Researcher: The target is a phage tail protein from Bacteroidota, possibly a single domain of it. The site consists mostly of strands, with some loop residues.

Target sequence: MANINITSSECAWAHFEVKLLSKVIKGLKGFSTKKTVESEHIYGAGNEPIDIMKGNTKYEGNIKLLGFEADALNRAAQIAGYDDITEVPHELIVITISYKKKAGEKINTIVTSGVQFTEDGFEMEQGAKNREVTLPYIAMSRRMI

Starting minibinder, 63 residues: SRREYELWMYLADDGTLYVSVKTDGEEESAIIKPEDLEKSGKTLQAKKIEEIFDAFIEFDREN

This is the structural model for those sequences.
Amino acid sequence: MANINITSSECAWAHFEVKLLSKVIKGLKGFSTKKTVESEHIYGAGNEPIDIMKGNTKYEGNIKLLGFEADALNRAAQIAGYDDITEVPHELIVITISYKKKAGEKINTIVTSGVQFTEDGFEMEQGAKNREVTLPYIAMSRRMI
Amino acid sequence: SRREYELWMYLADDGTLYVSVKTDGEEESAIIKPEDLEKSGKTLQAKKIEEIFDAFIEFDREN
Repeated sequence: MANINITSSECAWAHFEVKLLSKVIKGLKGFSTKKTVESEHIYGAGNEPIDIMKGNTKYEGNIKLLGFEADALNRAAQIAGYDDITEVPHELIVITISYKKKAGEKINTIVTSGVQFTEDGFEMEQGAKNREVTLPYIAMSRRMI
Repeated sequence: SRREYELWMYLADDGTLYVSVKTDGEEESAIIKPEDLEKSGKTLQAKKIEEIFDAFIEFDREN
């Protein structure tokens, strides 16, 4: 599959994009990512812990995009044979957020892989000119490049 | 126990970037206007953004 990256011309220091089925969706207005890590102490014969055991790690968040981009995303899923974006297998979805901390520095990238959207972003039309849609997700992994 | 780190970013129509981080329930935020970036990133807000992203990287490394 060919990868085509499109960056927003509205912000030179932050570029938000989603890759889906080799399509790149521009027009993201927001991104959130949350990592939750569980751990517990392991005890021996005393009352002080002897070690720490890591439990489950969870990745979740959301993206915000203009309504026409959310519609385009769901339409792309339908063309690929799925009912909507929530039906697309997580193996096919990656969210890439690129940013610069300040002018002249290298671009840093957050890659969120194995993304499963959990809502299709349906909402009643309110007559708003710049309708924004929030799509929540869970994910398999997150890394910084 | 349970550790949480949440990074939230929003890009407004005028090019202003809002960034928020919430670490184990404590929230910090910063606002970067396009003019702040053009000033070589030496403004108070640009320095705060650097701290937020450094904390993000450190949290992922430690957990």

How do they meet?

Modeller: The structures and binding effects here are all computed, not measured. The binder's first strand pairs backbone to backbone with the target from K29 to S39. Its helix lies against target Y99, I110 and M144 and forms salt bridges with nearby basic residues.

Researcher: Binder E4 touches target T36 and forms a salt bridge with K34, while binder Y5 pairs with the backbone of target K35. What do E4L and Y5F do?

Modeller: Predicted affinity decreases sharply, and the start remains the running best. The mutant cannot be placed reliably, so its contacts are unknown. Losing the charge, the tyrosine hydroxyl or both may be responsible.

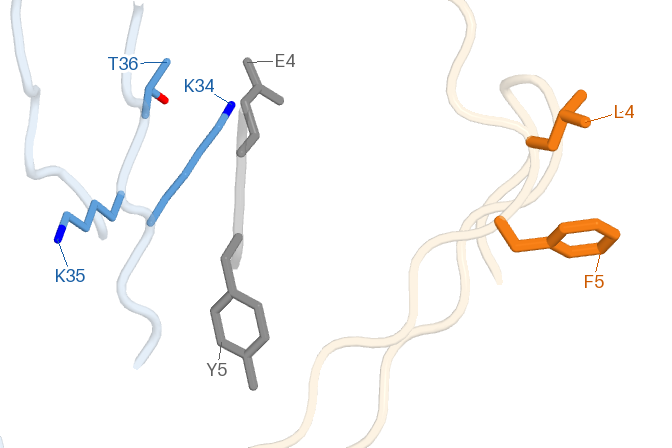
E4L and Y5F are overlaid on the earlier pose, with old side chains gray, new ones orange and target K34, K35 and T36 blue. Here and below, any dashes link polar atoms that lie close in one sampled model; the discussion ignores those that don't recur across predictions.

Researcher: And L37K with N63M? Binder L37 rests on target W13, and binder N63 touches target V37 and makes backbone hydrogen bonds to K35 and K54.

Modeller: Predicted affinity is essentially unchanged, so neither is kept. The lysine meets target S8, while the methionine lies against K35 and V37 and retains the K54 bond. Binder Y5 gains contact with target R142, but binder D60 loses its bridge to target K35, so gains and losses may cancel.

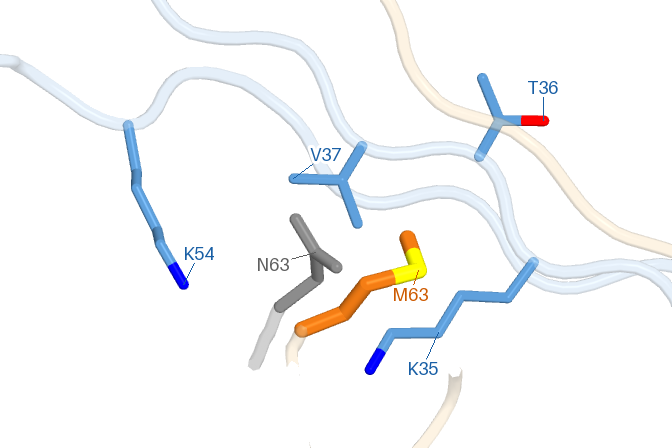
N63M is shown with target K35, V37 and K54.

Researcher: Binder Y10 contacts target K29 and K64 and hydrogen-bonds to E132. What about Y10E?

Modeller: There is little change in predicted affinity, and tyrosine stays. The glutamate forms a salt bridge with target K64 but sits near E132, where repulsion may offset that attraction.

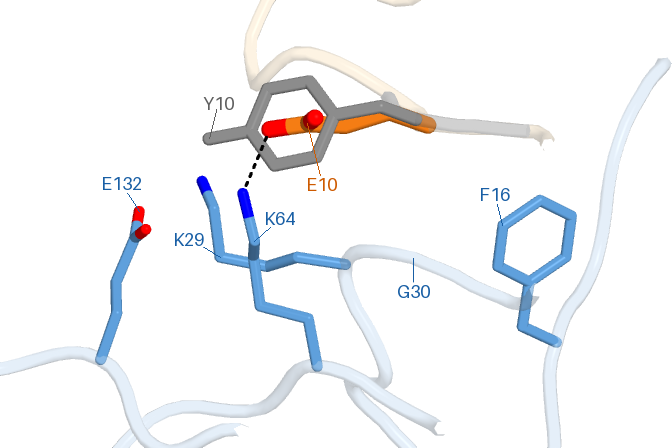
Y10E is shown with target K29, K64 and E132.

Researcher: Binder S1 pairs with the backbone of target S39 and makes a further hydrogen bond to it. How does S1H fare?

Modeller: Predicted affinity holds level, so serine remains. Histidine preserves only the backbone pairing, suggesting that the extra bond contributes little.

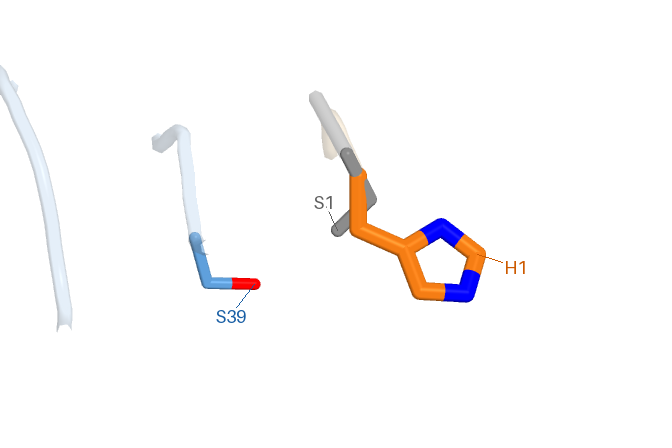
S1H is shown beside target S39.

Researcher: What about W8S with S40G? Binder W8, in the first strand, leans on target S32, and binder loop residue S40 grazes target K102.

Modeller: Predicted affinity increases, making this mutant the running best. The new serine only brushes target F31 and S32, and the glycine hardly reaches E10. Removing a bulky ring may let the strands settle together, or glycine may ease the loop, but their effects cannot be separated.

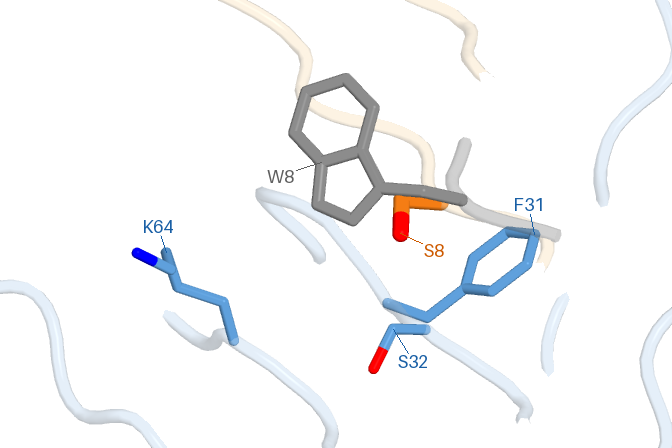
W8S is shown with target F31, S32 and K64.

Researcher: In the binder's helix, A46 touches target W13, and F53 nestles against target F16 and Y99. What happens with A46S and F53D?

Modeller: There is a large decrease in predicted affinity, and both are dropped. No dependable binding arrangement emerges. Placing a carboxylate among aromatic rings is probably costly because it must shed water, although A46S may contribute.

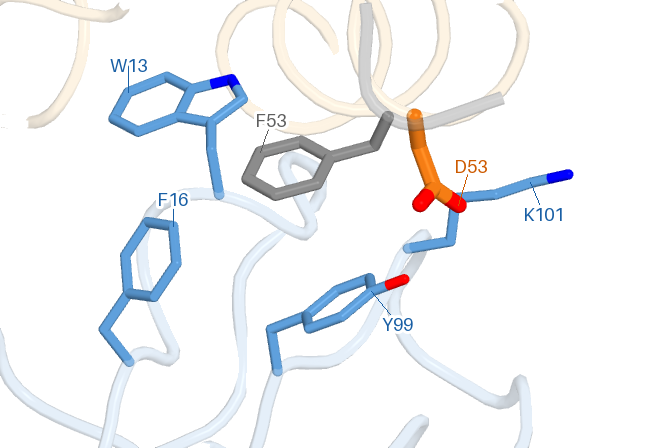
F53D is overlaid on the earlier pose near target W13, F16, Y99 and K101.

Researcher: Suppose the same phenylalanine changes through F53Q, together with E6G? Binder E6 hydrogen-bonds to target S32 and touches K34.

Modeller: Predicted affinity decreases, so the running best stands. Glutamine contacts target Y99 and K101 but not F16, glycine makes scant contact, and binder E4 loses its bridge to target K34. Either reduced aromatic packing or glycine's poor fit to a strand could explain it.

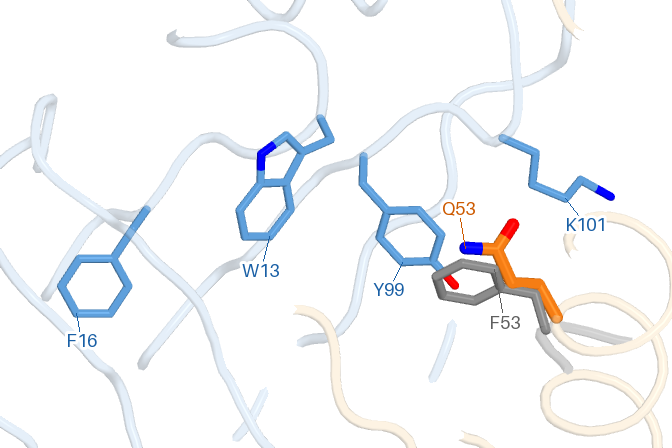
F53Q is shown with target W13, F16, Y99 and K101.

Researcher: Binder R3 pairs with the backbone of target V37, and binder S8 skims target F31 and S32. What do R3Y and S8F give?

Modeller: They give a steep decrease in predicted affinity and are left behind. Tyrosine keeps the pairing and adds packing against target V37, while phenylalanine meets S32. These contacts do not explain the loss. A penalty for bulk at binder position 8 would fit the W8S mutant too, but neither comparison isolates it.

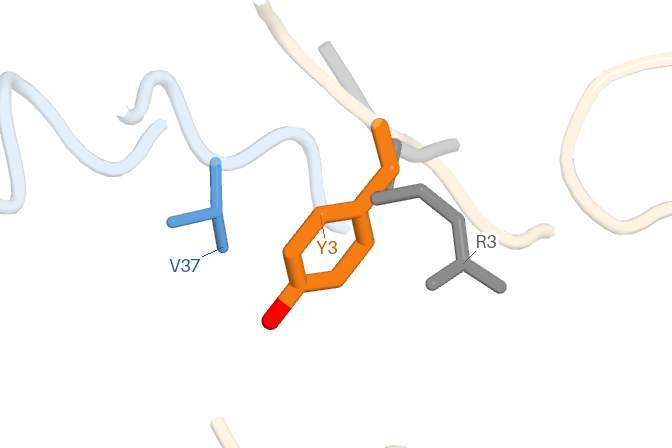
R3Y is shown beside target V37.

Researcher: What about L37K with G41V? In this binder loop, L37 lies against target W13, which G41 only just reaches.

Modeller: Predicted affinity stays about the same, and neither is carried forward. The lysine again meets target S8, and the valine finds no lasting partner. The loop seems tolerant of substitution.

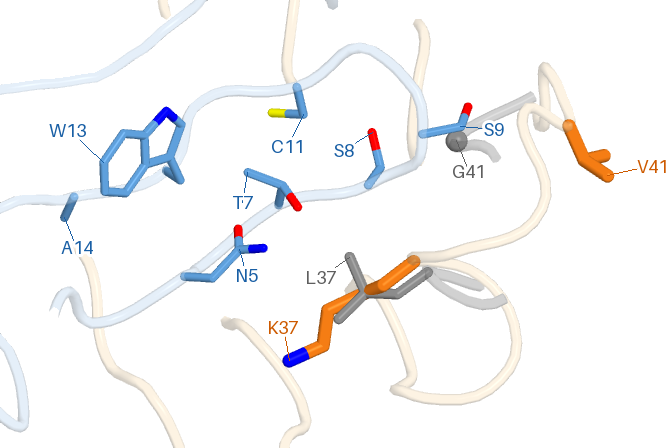
L37K and G41V are shown with target S8, C11 and W13.

Researcher: How does E4N do alone, given binder E4's contact with target T36 and its bridge to K34?

Modeller: It decreases predicted affinity, so glutamate stays. Asparagine still touches both residues but cannot form the salt bridge, and binder I32 and L37 lose contact with target W13. The cost may come from the bridge, those other contacts or both.

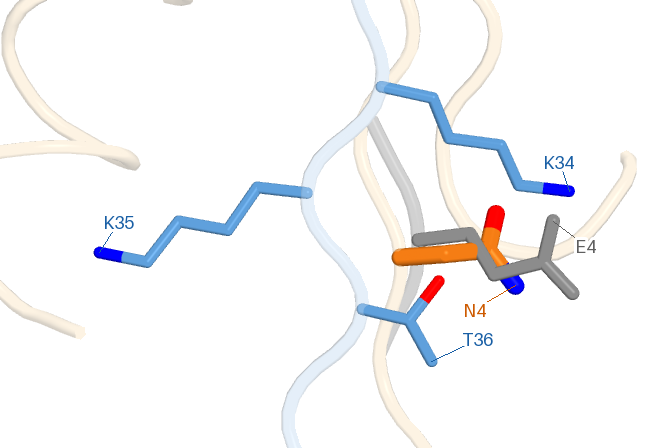
E4N is shown with target K34, K35 and T36.

Researcher: Binder loop residue K42 has no consistent contact with the target. What does K42E do?

Modeller: Predicted affinity scarcely moves, and the mutation is not kept. Glutamate does form a salt bridge with target K102, but a charge pair on a loop may gain little over interacting with water.

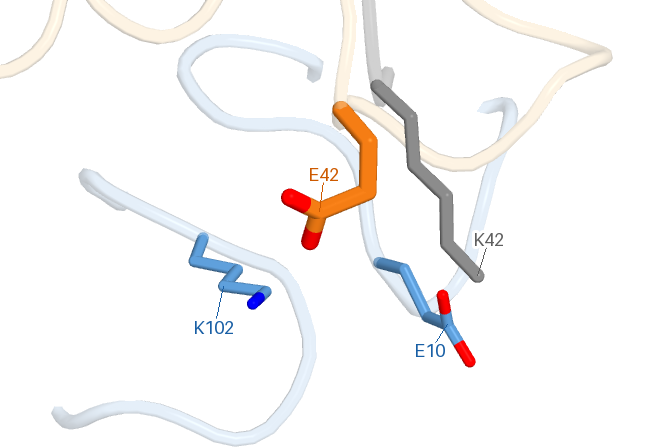
K42E is shown with target E10 and K102.

Researcher: And L37Y, replacing the binder leucine that rests on target W13?

Modeller: The mutant is comparable in predicted affinity, so leucine remains. Tyrosine reaches target C11 as well as W13. Taken with the lysine mutants, this suggests that the position has no strong preference.

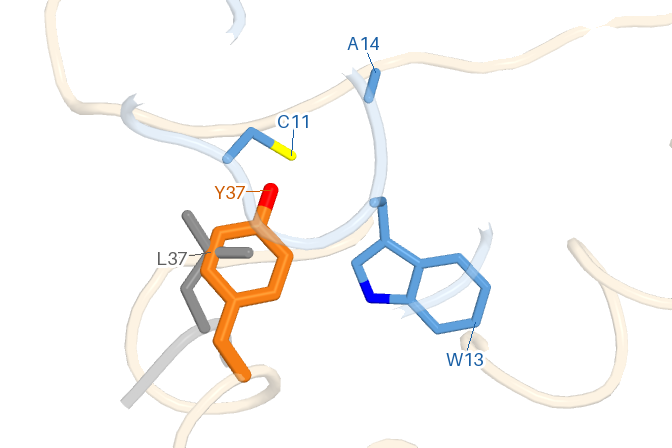
L37Y is shown with target C11, W13 and A14.

Researcher: On the binder's helix, I49 contacts target W13 and I57 contacts target M144. What follows from I49L and I57E?

Modeller: An increase in predicted affinity follows, and both join the running best. Leucine keeps the contact with target W13. Glutamate still touches M144, and adds a hydrogen bond to Y99 and a salt bridge with K101. An acid plausibly suits those hydrogen-bond donors better than isoleucine does, though I49L may share the credit.

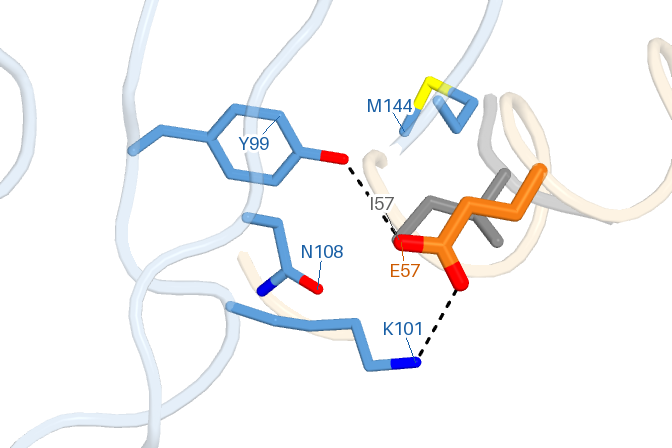
I57E is shown with target Y99, K101 and M144.

Researcher: What about E4K with I32V? Binder E4 still bridges to target K34 and touches T36, while I32, in the binder's third strand, grazes target W13.

Modeller: Predicted affinity is roughly unchanged, and neither is adopted. Lysine retains only the T36 contact, valine settles against target W13, and binder K33 gains a backbone hydrogen bond to that tryptophan. These gains may compensate for the lost bridge, or the bridge may matter less than E4N suggests.

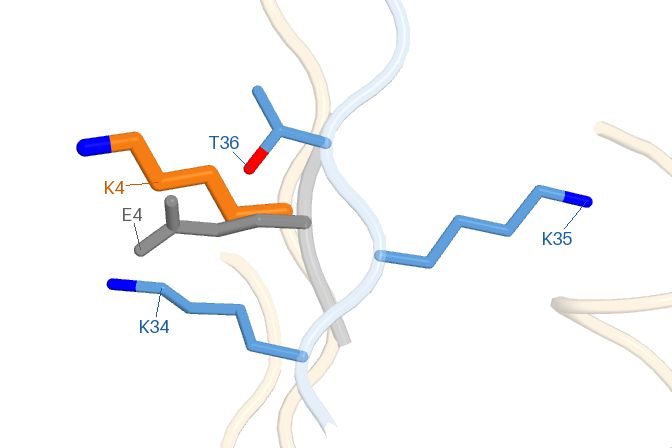
E4K is shown with target K34, K35 and T36.

Researcher: Binder Y5 pairs with target K35 through its backbone. How does Y5M fare?

Modeller: Predicted affinity increases, and this becomes the running best. The backbone pairing persists, while binder L37 and L49 lose contact with target W13, so the contacts offer no clear explanation. A flexible methionine might fit more comfortably than a rigid ring.

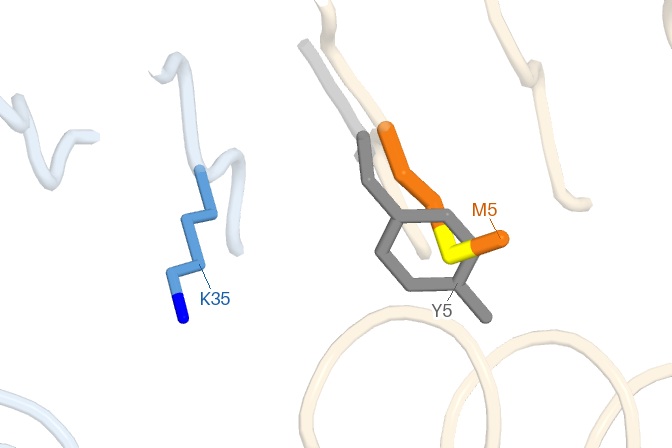
Y5M is shown beside target K35.

Researcher: Binder M9 both pairs with the backbone of target F31 and rests against it. What does M9Y do?

Modeller: It leaves predicted affinity about where it is, so methionine stays. Tyrosine preserves those interactions and also touches target G30. There appears to be room for a ring, without any clear benefit.

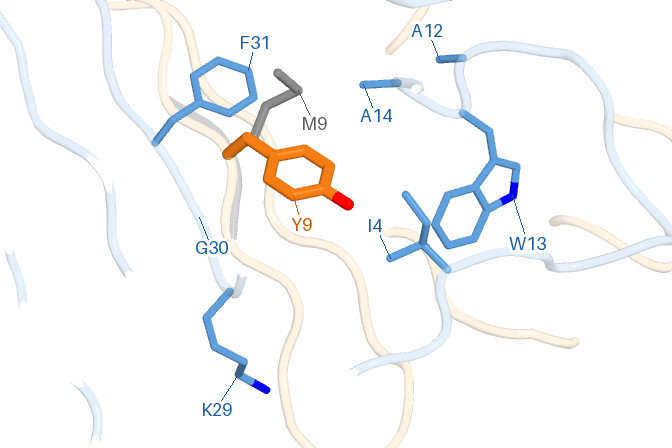
M9Y is shown with target W13, G30 and F31.

Researcher: Which design ranks highest overall?

Modeller: The one carrying Y5M, W8S, S40G, I49L and I57E. Its predicted affinity is greatly increased over the start, and its interface is modelled with confidence.

Final sequence: SRREMELSMYLADDGTLYVSVKTDGEEESAIIKPEDLEKGGKTLQAKKLEEIFDAFEEFDREN

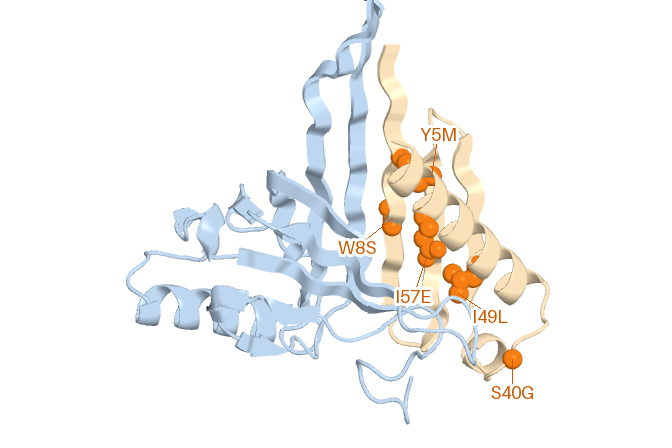
The whole final complex is shown with the target pale blue, the binder pale orange and side chains that differ from the start as orange spheres.

Researcher: What does this target want from a binder?

Modeller: The predictions favor a strand whose odd positions, from 1 to 11, pair with the target backbone from S39 back to K29. On that binder strand, they prefer methionine to tyrosine at 5, glutamate to asparagine at 4 beside target K34, and possibly a small residue at 8. Serine there comes together with glycine at 40, so either may matter.

They also favor a helix combining aromatic packing with acidic side chains. Binder F53 lies against target Y99, and binder F56 against target T33, I110, R142 and M144. Among the binder's acids, E50 meets target K102, D54 and E57 meet target K101, and D60 meets target K35 and R142. Positions 50, 54, 56 and 60 are supported by modelled contacts alone, and E57 is assessed only alongside L49.

The predictions argue against aspartate or glutamine at binder position 53, glycine at 6, and aromatic rings at 3 and 8, though each warning comes from combined mutations. The substitutions at binder positions 1, 9, 10, 37 and 42 make little difference, even where they add a salt bridge or extra packing, so a new contact alone is no assurance of higher predicted affinity.